# Mutations in a minibinder against a transposase

The target is a transposase.

Target sequence: MREWVCGCCGRWRVSVELIHGRYRYRLVRRYPARFGGGKDVLGEVGTVAELEELLRRLTPLTLADLYEAA

Starting binder sequence: GEEENLSFAESEALRAIITLVFYEFGGDPNKPKKYKKKEVEKKLKRIEEILKRYGLPKLFKVAKKRVLKIVKKHNQ

Backbone model:
Amino acid sequence: MREWVCGCCGRWRVSVELIHGRYRYRLVRRYPARFGGGKDVLGEVGTVAELEELLRRLTPLTLADLYEAA
Amino acid sequence: GEEENLSFAESEALRAIITLVFYEFGGDPNKPKKYKKKEVEKKLKRIEEILKRYGLPKLFKVAKKRVLKIVKKHNQ
Repeated sequence: MREWVCGCCGRWRVSVELIHGRYRYRLVRRYPARFGGGKDVLGEVGTVAELEELLRRLTPLTLADLYEAA
Repeated sequence: GEEENLSFAESEALRAIITLVFYEFGGDPNKPKKYKKKEVEKKLKRIEEILKRYGLPKLFKVAKKRVLKIVKKHNQ
């Protein structure tokens, strides 16, 4: 499973999942453990252009701010 | 070489952009798939447009070399 994190705080994550034979991008916001460690799925899209739009609308990030997680 | 002059941040941004665009090609860049020439050209144009929007147009030469190397490996 491939995942990218923001370099600023690590709270925004992008993952790639194979769903019904198609790769989909999922934008997730994670919360610190002291707030229960929850996750919000902010959106799920099928193209890089749609992912850029999600990032633009919902975060301060572009694709250039993402780092691949181990 | 040009690749030797990339900062860490530039190299990581480029790797993220390339990999994300390859998933749109329907595949993990590490898994075998044959890419047709027109598909590669279309995705390279998309990468170039993204890099220009982010103020990184100089990275496209490196991006193209990396993409073509991946495609050559998989089109064997």

Every structure and binding effect described here is a computational prediction, not a measurement.

## A13S

Once A13S is introduced, the binder is predicted to bind more tightly than the starting design, the initial reference. A13, in binder helix 1, rests against target A64. Serine keeps this contact and adds a hydrogen bond to the A64 backbone, which probably explains the gain, since the hydroxyl supplies a polar partner with little added bulk. This variant becomes the reference.

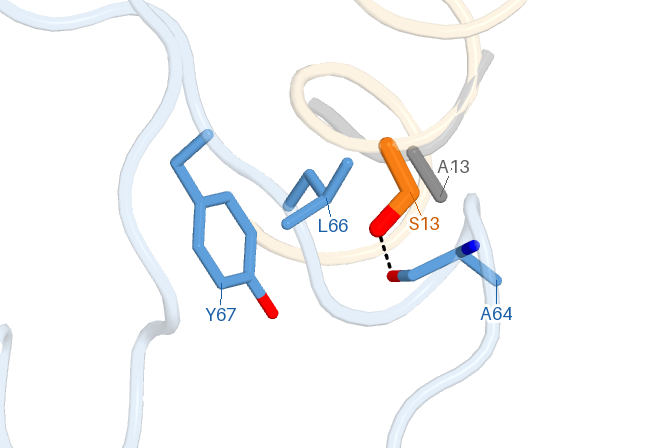
A13S beside target A64, L66 and Y67, with the old side chain gray, the new one orange and target residues blue. Only one of the repeated predictions is pictured each time, with dashes for its possible hydrogen bonds; the text counts only contacts that most of the models share.

## K65R

When K65R is applied, predicted binding stays about the same. Neither lysine nor arginine at this position in binder helix 3 makes lasting contact with the target. The mutation is not kept.

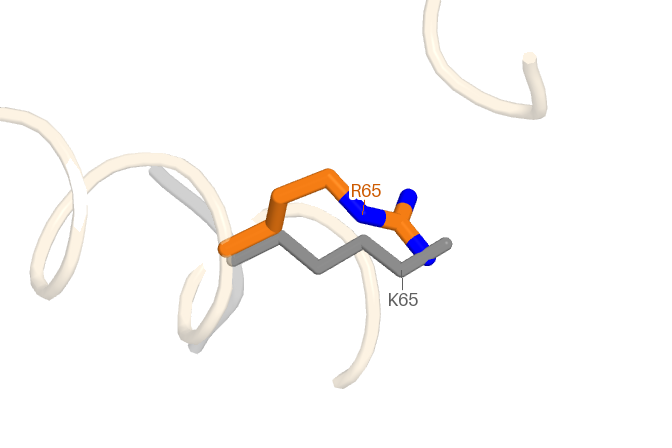
K65R, with no target residue close enough to be drawn.

## A9K + E24Q

The A9K + E24Q variant looks like a better binder than the reference in the prediction. In binder helix 1, A9 only grazes target Y67, whereas the longer, positive K9 forms a salt bridge with target D65. Further along the helix, Q24 preserves the contacts of E24: a backbone hydrogen bond to target Y25, packing against T47 and V48, and a hydrogen bond to the V48 backbone. Binder A16 also gains contact with target L66.

The salt bridge is a plausible source of the gain, but neither mutation is tested alone. Both are carried forward with A13S as the new reference.

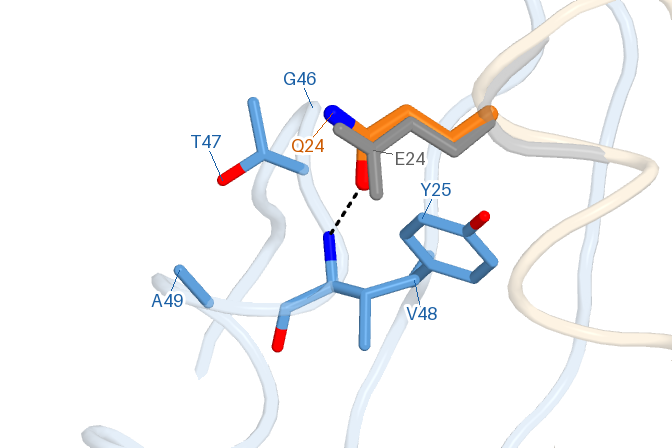
E24Q beside target Y25, G46, T47, V48 and A49.

## T19E + R46A

With T19E + R46A, the design becomes a much weaker predicted binder. T19, in binder helix 1, lies against target W4. Glutamate retains that packing and adds a hydrogen bond to W4, but brings a negative charge close to target E68. At binder position 46, alanine loses the arginine's marginal contact with target A49. Charge repulsion may contribute, though this pair does not separate the two effects. Neither mutation is kept.

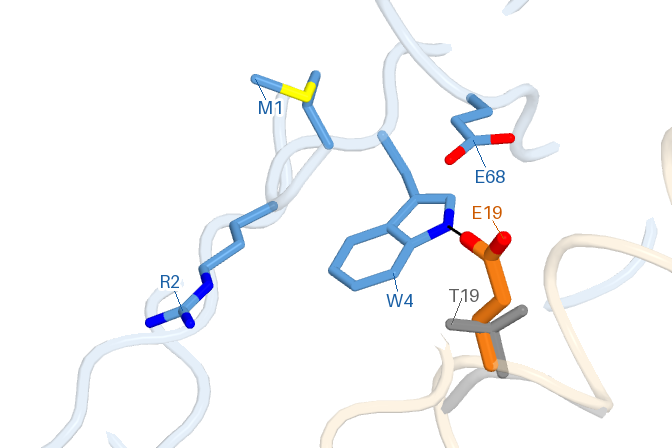
T19E beside target M1, R2, W4 and E68.

## F8Y + T19E

When F8Y + T19E is applied, binding is expected to weaken. F8, early in binder helix 1, brushes target Y67, while Y8 has no persistent partner here. Binder E19 again packs against and hydrogen bonds to target W4 while sitting near E68, so repulsion remains a candidate cause. The reference is unchanged.

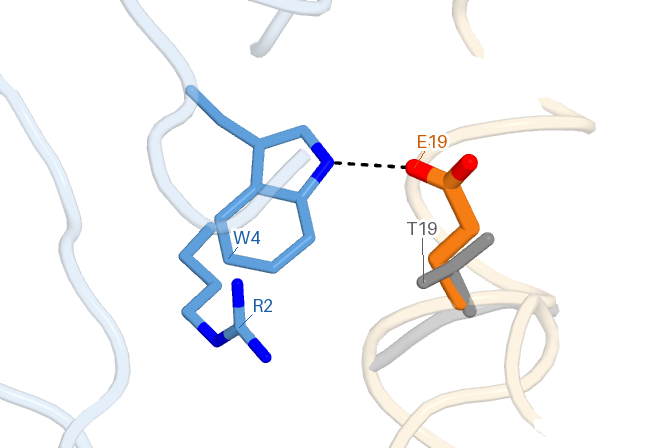
T19E with target R2 and W4.

## E12Q + T19E

The E12Q + T19E variant is modelled as a worse binder than the reference. E12Q removes a charge from binder helix 1 but maintains packing against target Y67. Binder E19 trades the threonine's packing against target W4 for a hydrogen bond to it and a salt bridge with target R2, still close to E68. The added polar contacts apparently do not cover the cost of the pair, and both mutations are dropped.

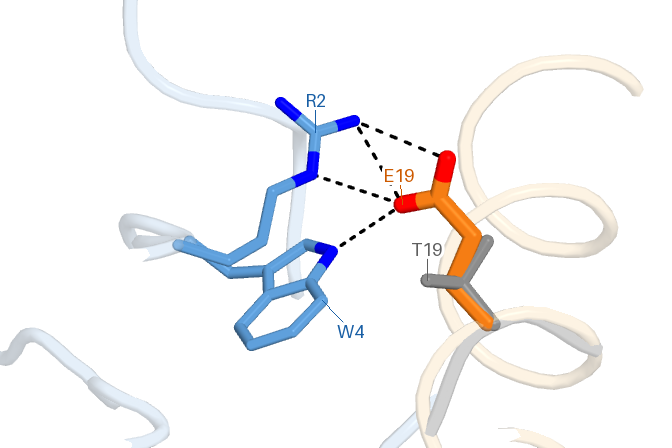
T19E next to target R2 and W4.

## R15K + K65R

Once R15K + K65R is introduced, computed binding is neither tighter nor weaker. R15, in binder helix 1, forms a salt bridge with target E68, and lysine preserves it. Binder position 65 still has no stable partner on the target. Both exchanges conserve positive charge, which fits the neutral result, and the reference stands.

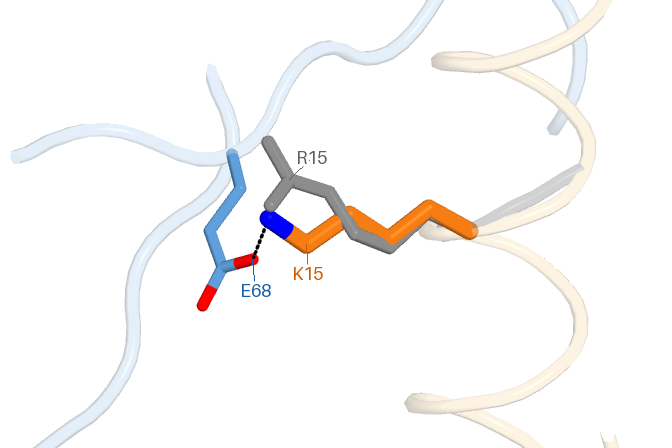
R15K beside target E68.

## F8Y

When F8Y is applied alone, binding is predicted to remain essentially unchanged. Binder Y8 here settles against target Y67, which phenylalanine only skims, but the fuller aromatic contact brings no evident benefit. This points to T19E as the likely liability in the earlier pair. The reference keeps F8.

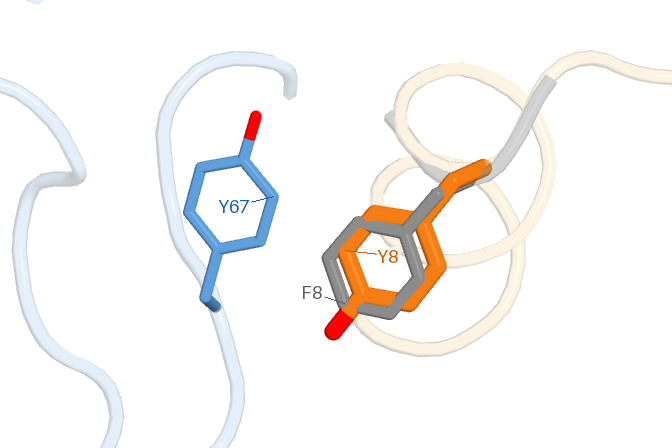
F8Y beside target Y67.

## T19E + K65R

The T19E + K65R variant looks like a worse binder than the reference in the model. Binder E19 packs against and hydrogen bonds to target W4, and forms a salt bridge with R2, but remains near the negative E68. Binder loop residue D28 loses its own salt bridge with R2, suggesting that the two carboxylates compete in this variant. Binder R65 again makes no lasting contact. Neither mutation is carried forward.

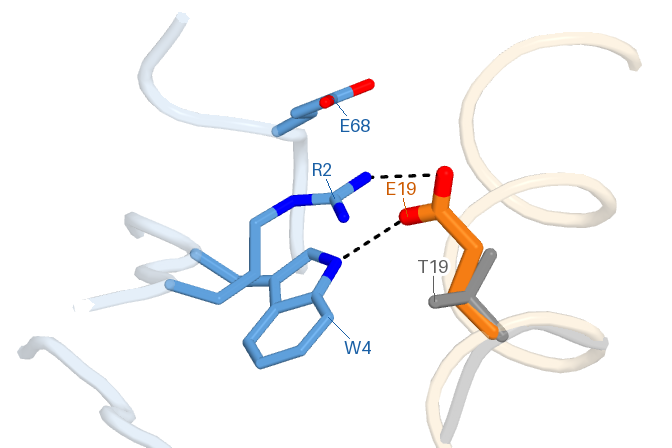
T19E with target R2, W4 and E68.

## L56K

Once L56K is introduced, the binder is predicted to bind more weakly. L56, in a binder loop, lightly touches target A64. Lysine gives up this contact, and binder A16 loses its packing against target L66. So slight a direct contact hardly explains the result; leucine may instead help hold the binder's helices in position. L56 is retained.

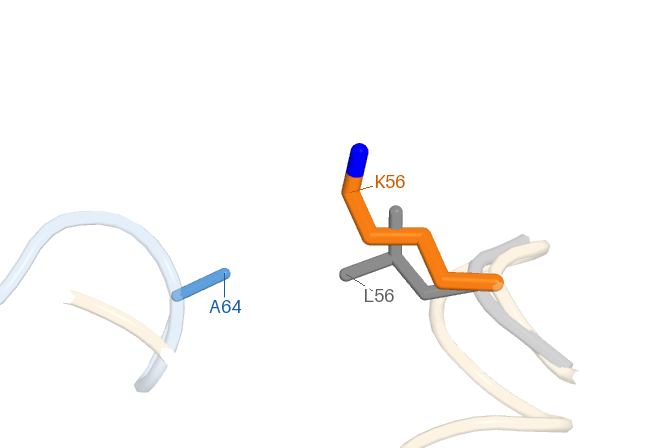
L56K near target A64.

## T19E

When T19E is applied alone, modelled binding weakens. Binder E19 gains a salt bridge with target R2 and a hydrogen bond to W4, but lacks the threonine's packing against W4. Other T19E variants keep that packing and still fare worse, whereas all place the carboxylate near target E68, making repulsion the most consistent explanation. The larger loss with T19E + R46A suggests an additional cost from R46A, at least in that combination. The reference keeps T19.

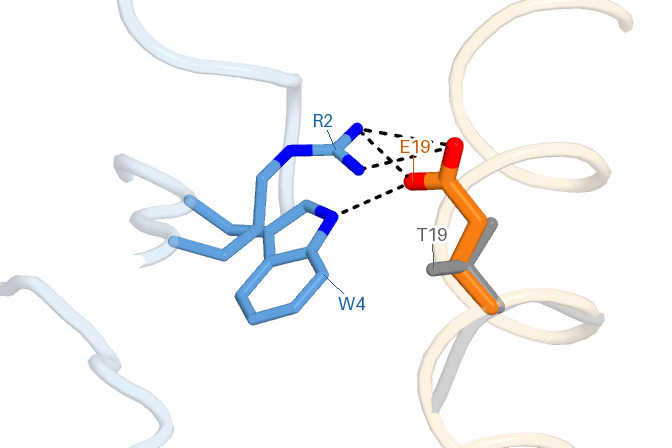
T19E alongside target R2 and W4.

## Y23I + Q24H

The Y23I + Q24H variant is predicted to be a far worse binder than the reference. Y23, in binder helix 1, nestles among target R2, W4, V16, Y23 and Y25, while binder Q24 engages target Y25, T47 and V48. The variant cannot be placed reliably on the target, so its contacts are unknown. Isoleucine may fail to cover the surface that the aromatic ring spans, and histidine may not reproduce the glutamine's hydrogen bonding, but their effects cannot be separated. Both are discarded.

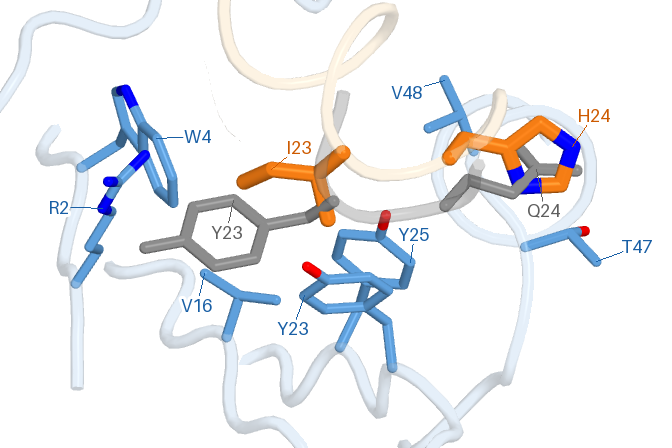
Y23I + Q24H with target R2, W4, V16, Y23, Y25, T47 and V48.

## A16P

With A16P, predicted binding becomes much weaker. A16, in the middle of binder helix 1, contacts target L66, while proline meets target W4 and L63 instead. Binder S13 loses its hydrogen bond to the target A64 backbone, and binder Y23 loses contact with target W4. Proline lacks the amide hydrogen that a regular helix needs, so it probably distorts the helix and displaces residues on either side. A16 stays.

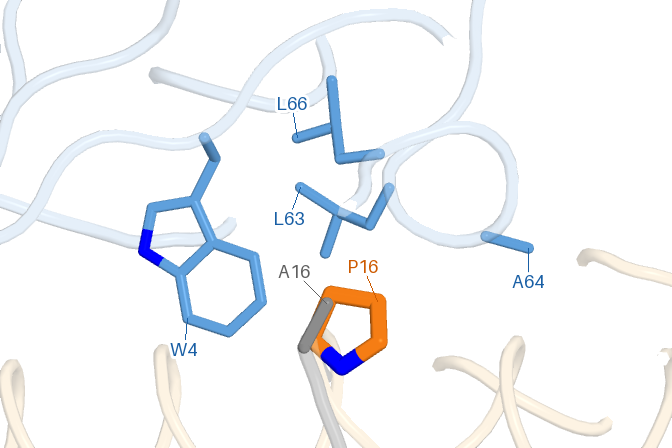
A16P among target W4, L63, A64 and L66.

## R15K

When R15K is applied alone, binding is expected to hold steady. Binder K15 takes over the arginine's salt bridge with target E68, suggesting that either positive group serves here. The reference keeps R15.

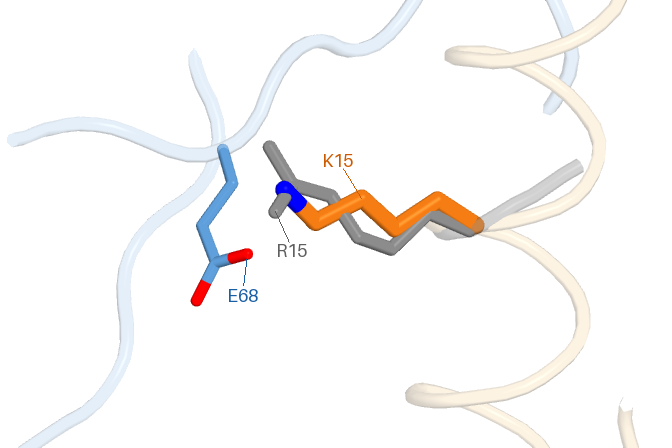
R15K with target E68.

## K65R

The K65R variant looks neither better nor worse than the current reference in predicted binding. As before, this site in binder helix 3 forms no enduring contact with the target with either side chain. The mutation is not adopted.

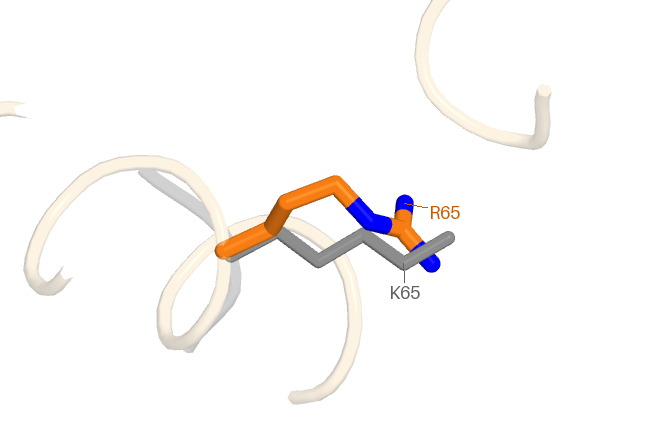
K65R, with no target residue near enough to show.

## S13L + Y54S

Once S13L + Y54S is introduced, computed binding becomes weaker. In binder helix 1, L13 lies against target L63 and A64 but cannot make the serine's hydrogen bond. In helix 2, Y54 hydrogen bonds to target E52 and the L63 backbone and covers T62, L63 and A64, whereas the short S54 scarcely reaches E52.

Binder I50 gains contact with target V48, but binder A16, Y23 and Q24 lose their packing against target L66, W4 and V48, respectively. Either mutation could drive this rearrangement, and neither is kept.

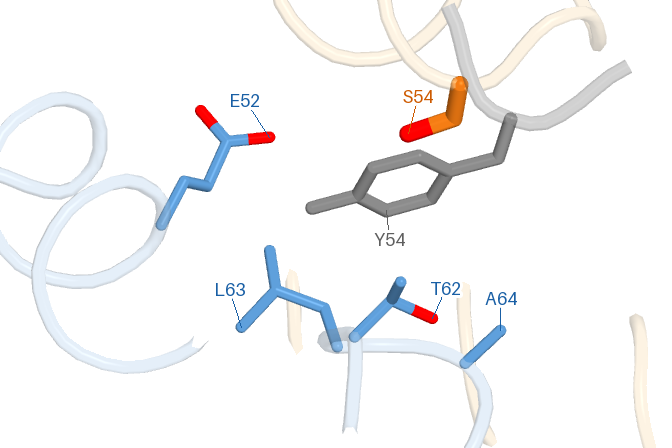
Y54S beside target E52, T62, L63 and A64.

## Final design: A9K + A13S + E24Q

The best design overall carries A9K + A13S + E24Q. It is predicted to bind far better than the starting design, and its interface is modelled with confidence.

Final binder sequence: GEEENLSFKESESLRAIITLVFYQFGGDPNKPKKYKKKEVEKKLKRIEEILKRYGLPKLFKVAKKRVLKIVKKHNQ

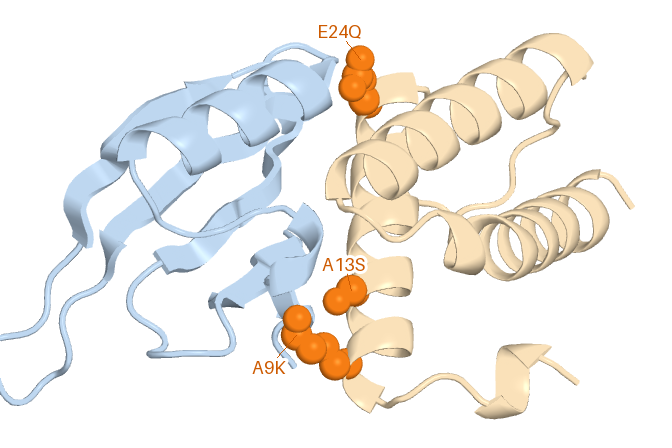
The final complex, with the target pale blue, the binder pale orange and the side chains of A9K, A13S and E24Q as orange spheres.

The predictions favor an unbroken binder helix 1 with small residues at its center: serine at 13 to hydrogen bond to the target A64 backbone, and alanine at 16 against target L66. Uncharged T19, hydrophobic L20 and aromatic Y23 cover the target patch around W4 and Y25, and position 24 reaches the target V48 backbone as either glutamine or glutamate. From helix 2, hydrophobic I50 and aromatic Y54 meet target L63, with the tyrosine also supplying hydrogen bonds.

Around this core, the favored design pairs opposite charges: binder K9 with target D65, arginine or lysine at 15 with target E68, binder R53 with target E52, and binder D28 with target R2. Conservative mutations at binder positions 8 and 65 make little difference. The predictions disfavor glutamate at 19, proline at 16 and lysine at 56, as well as Y23I + Q24H and S13L + Y54S, each of which removes an interface tyrosine.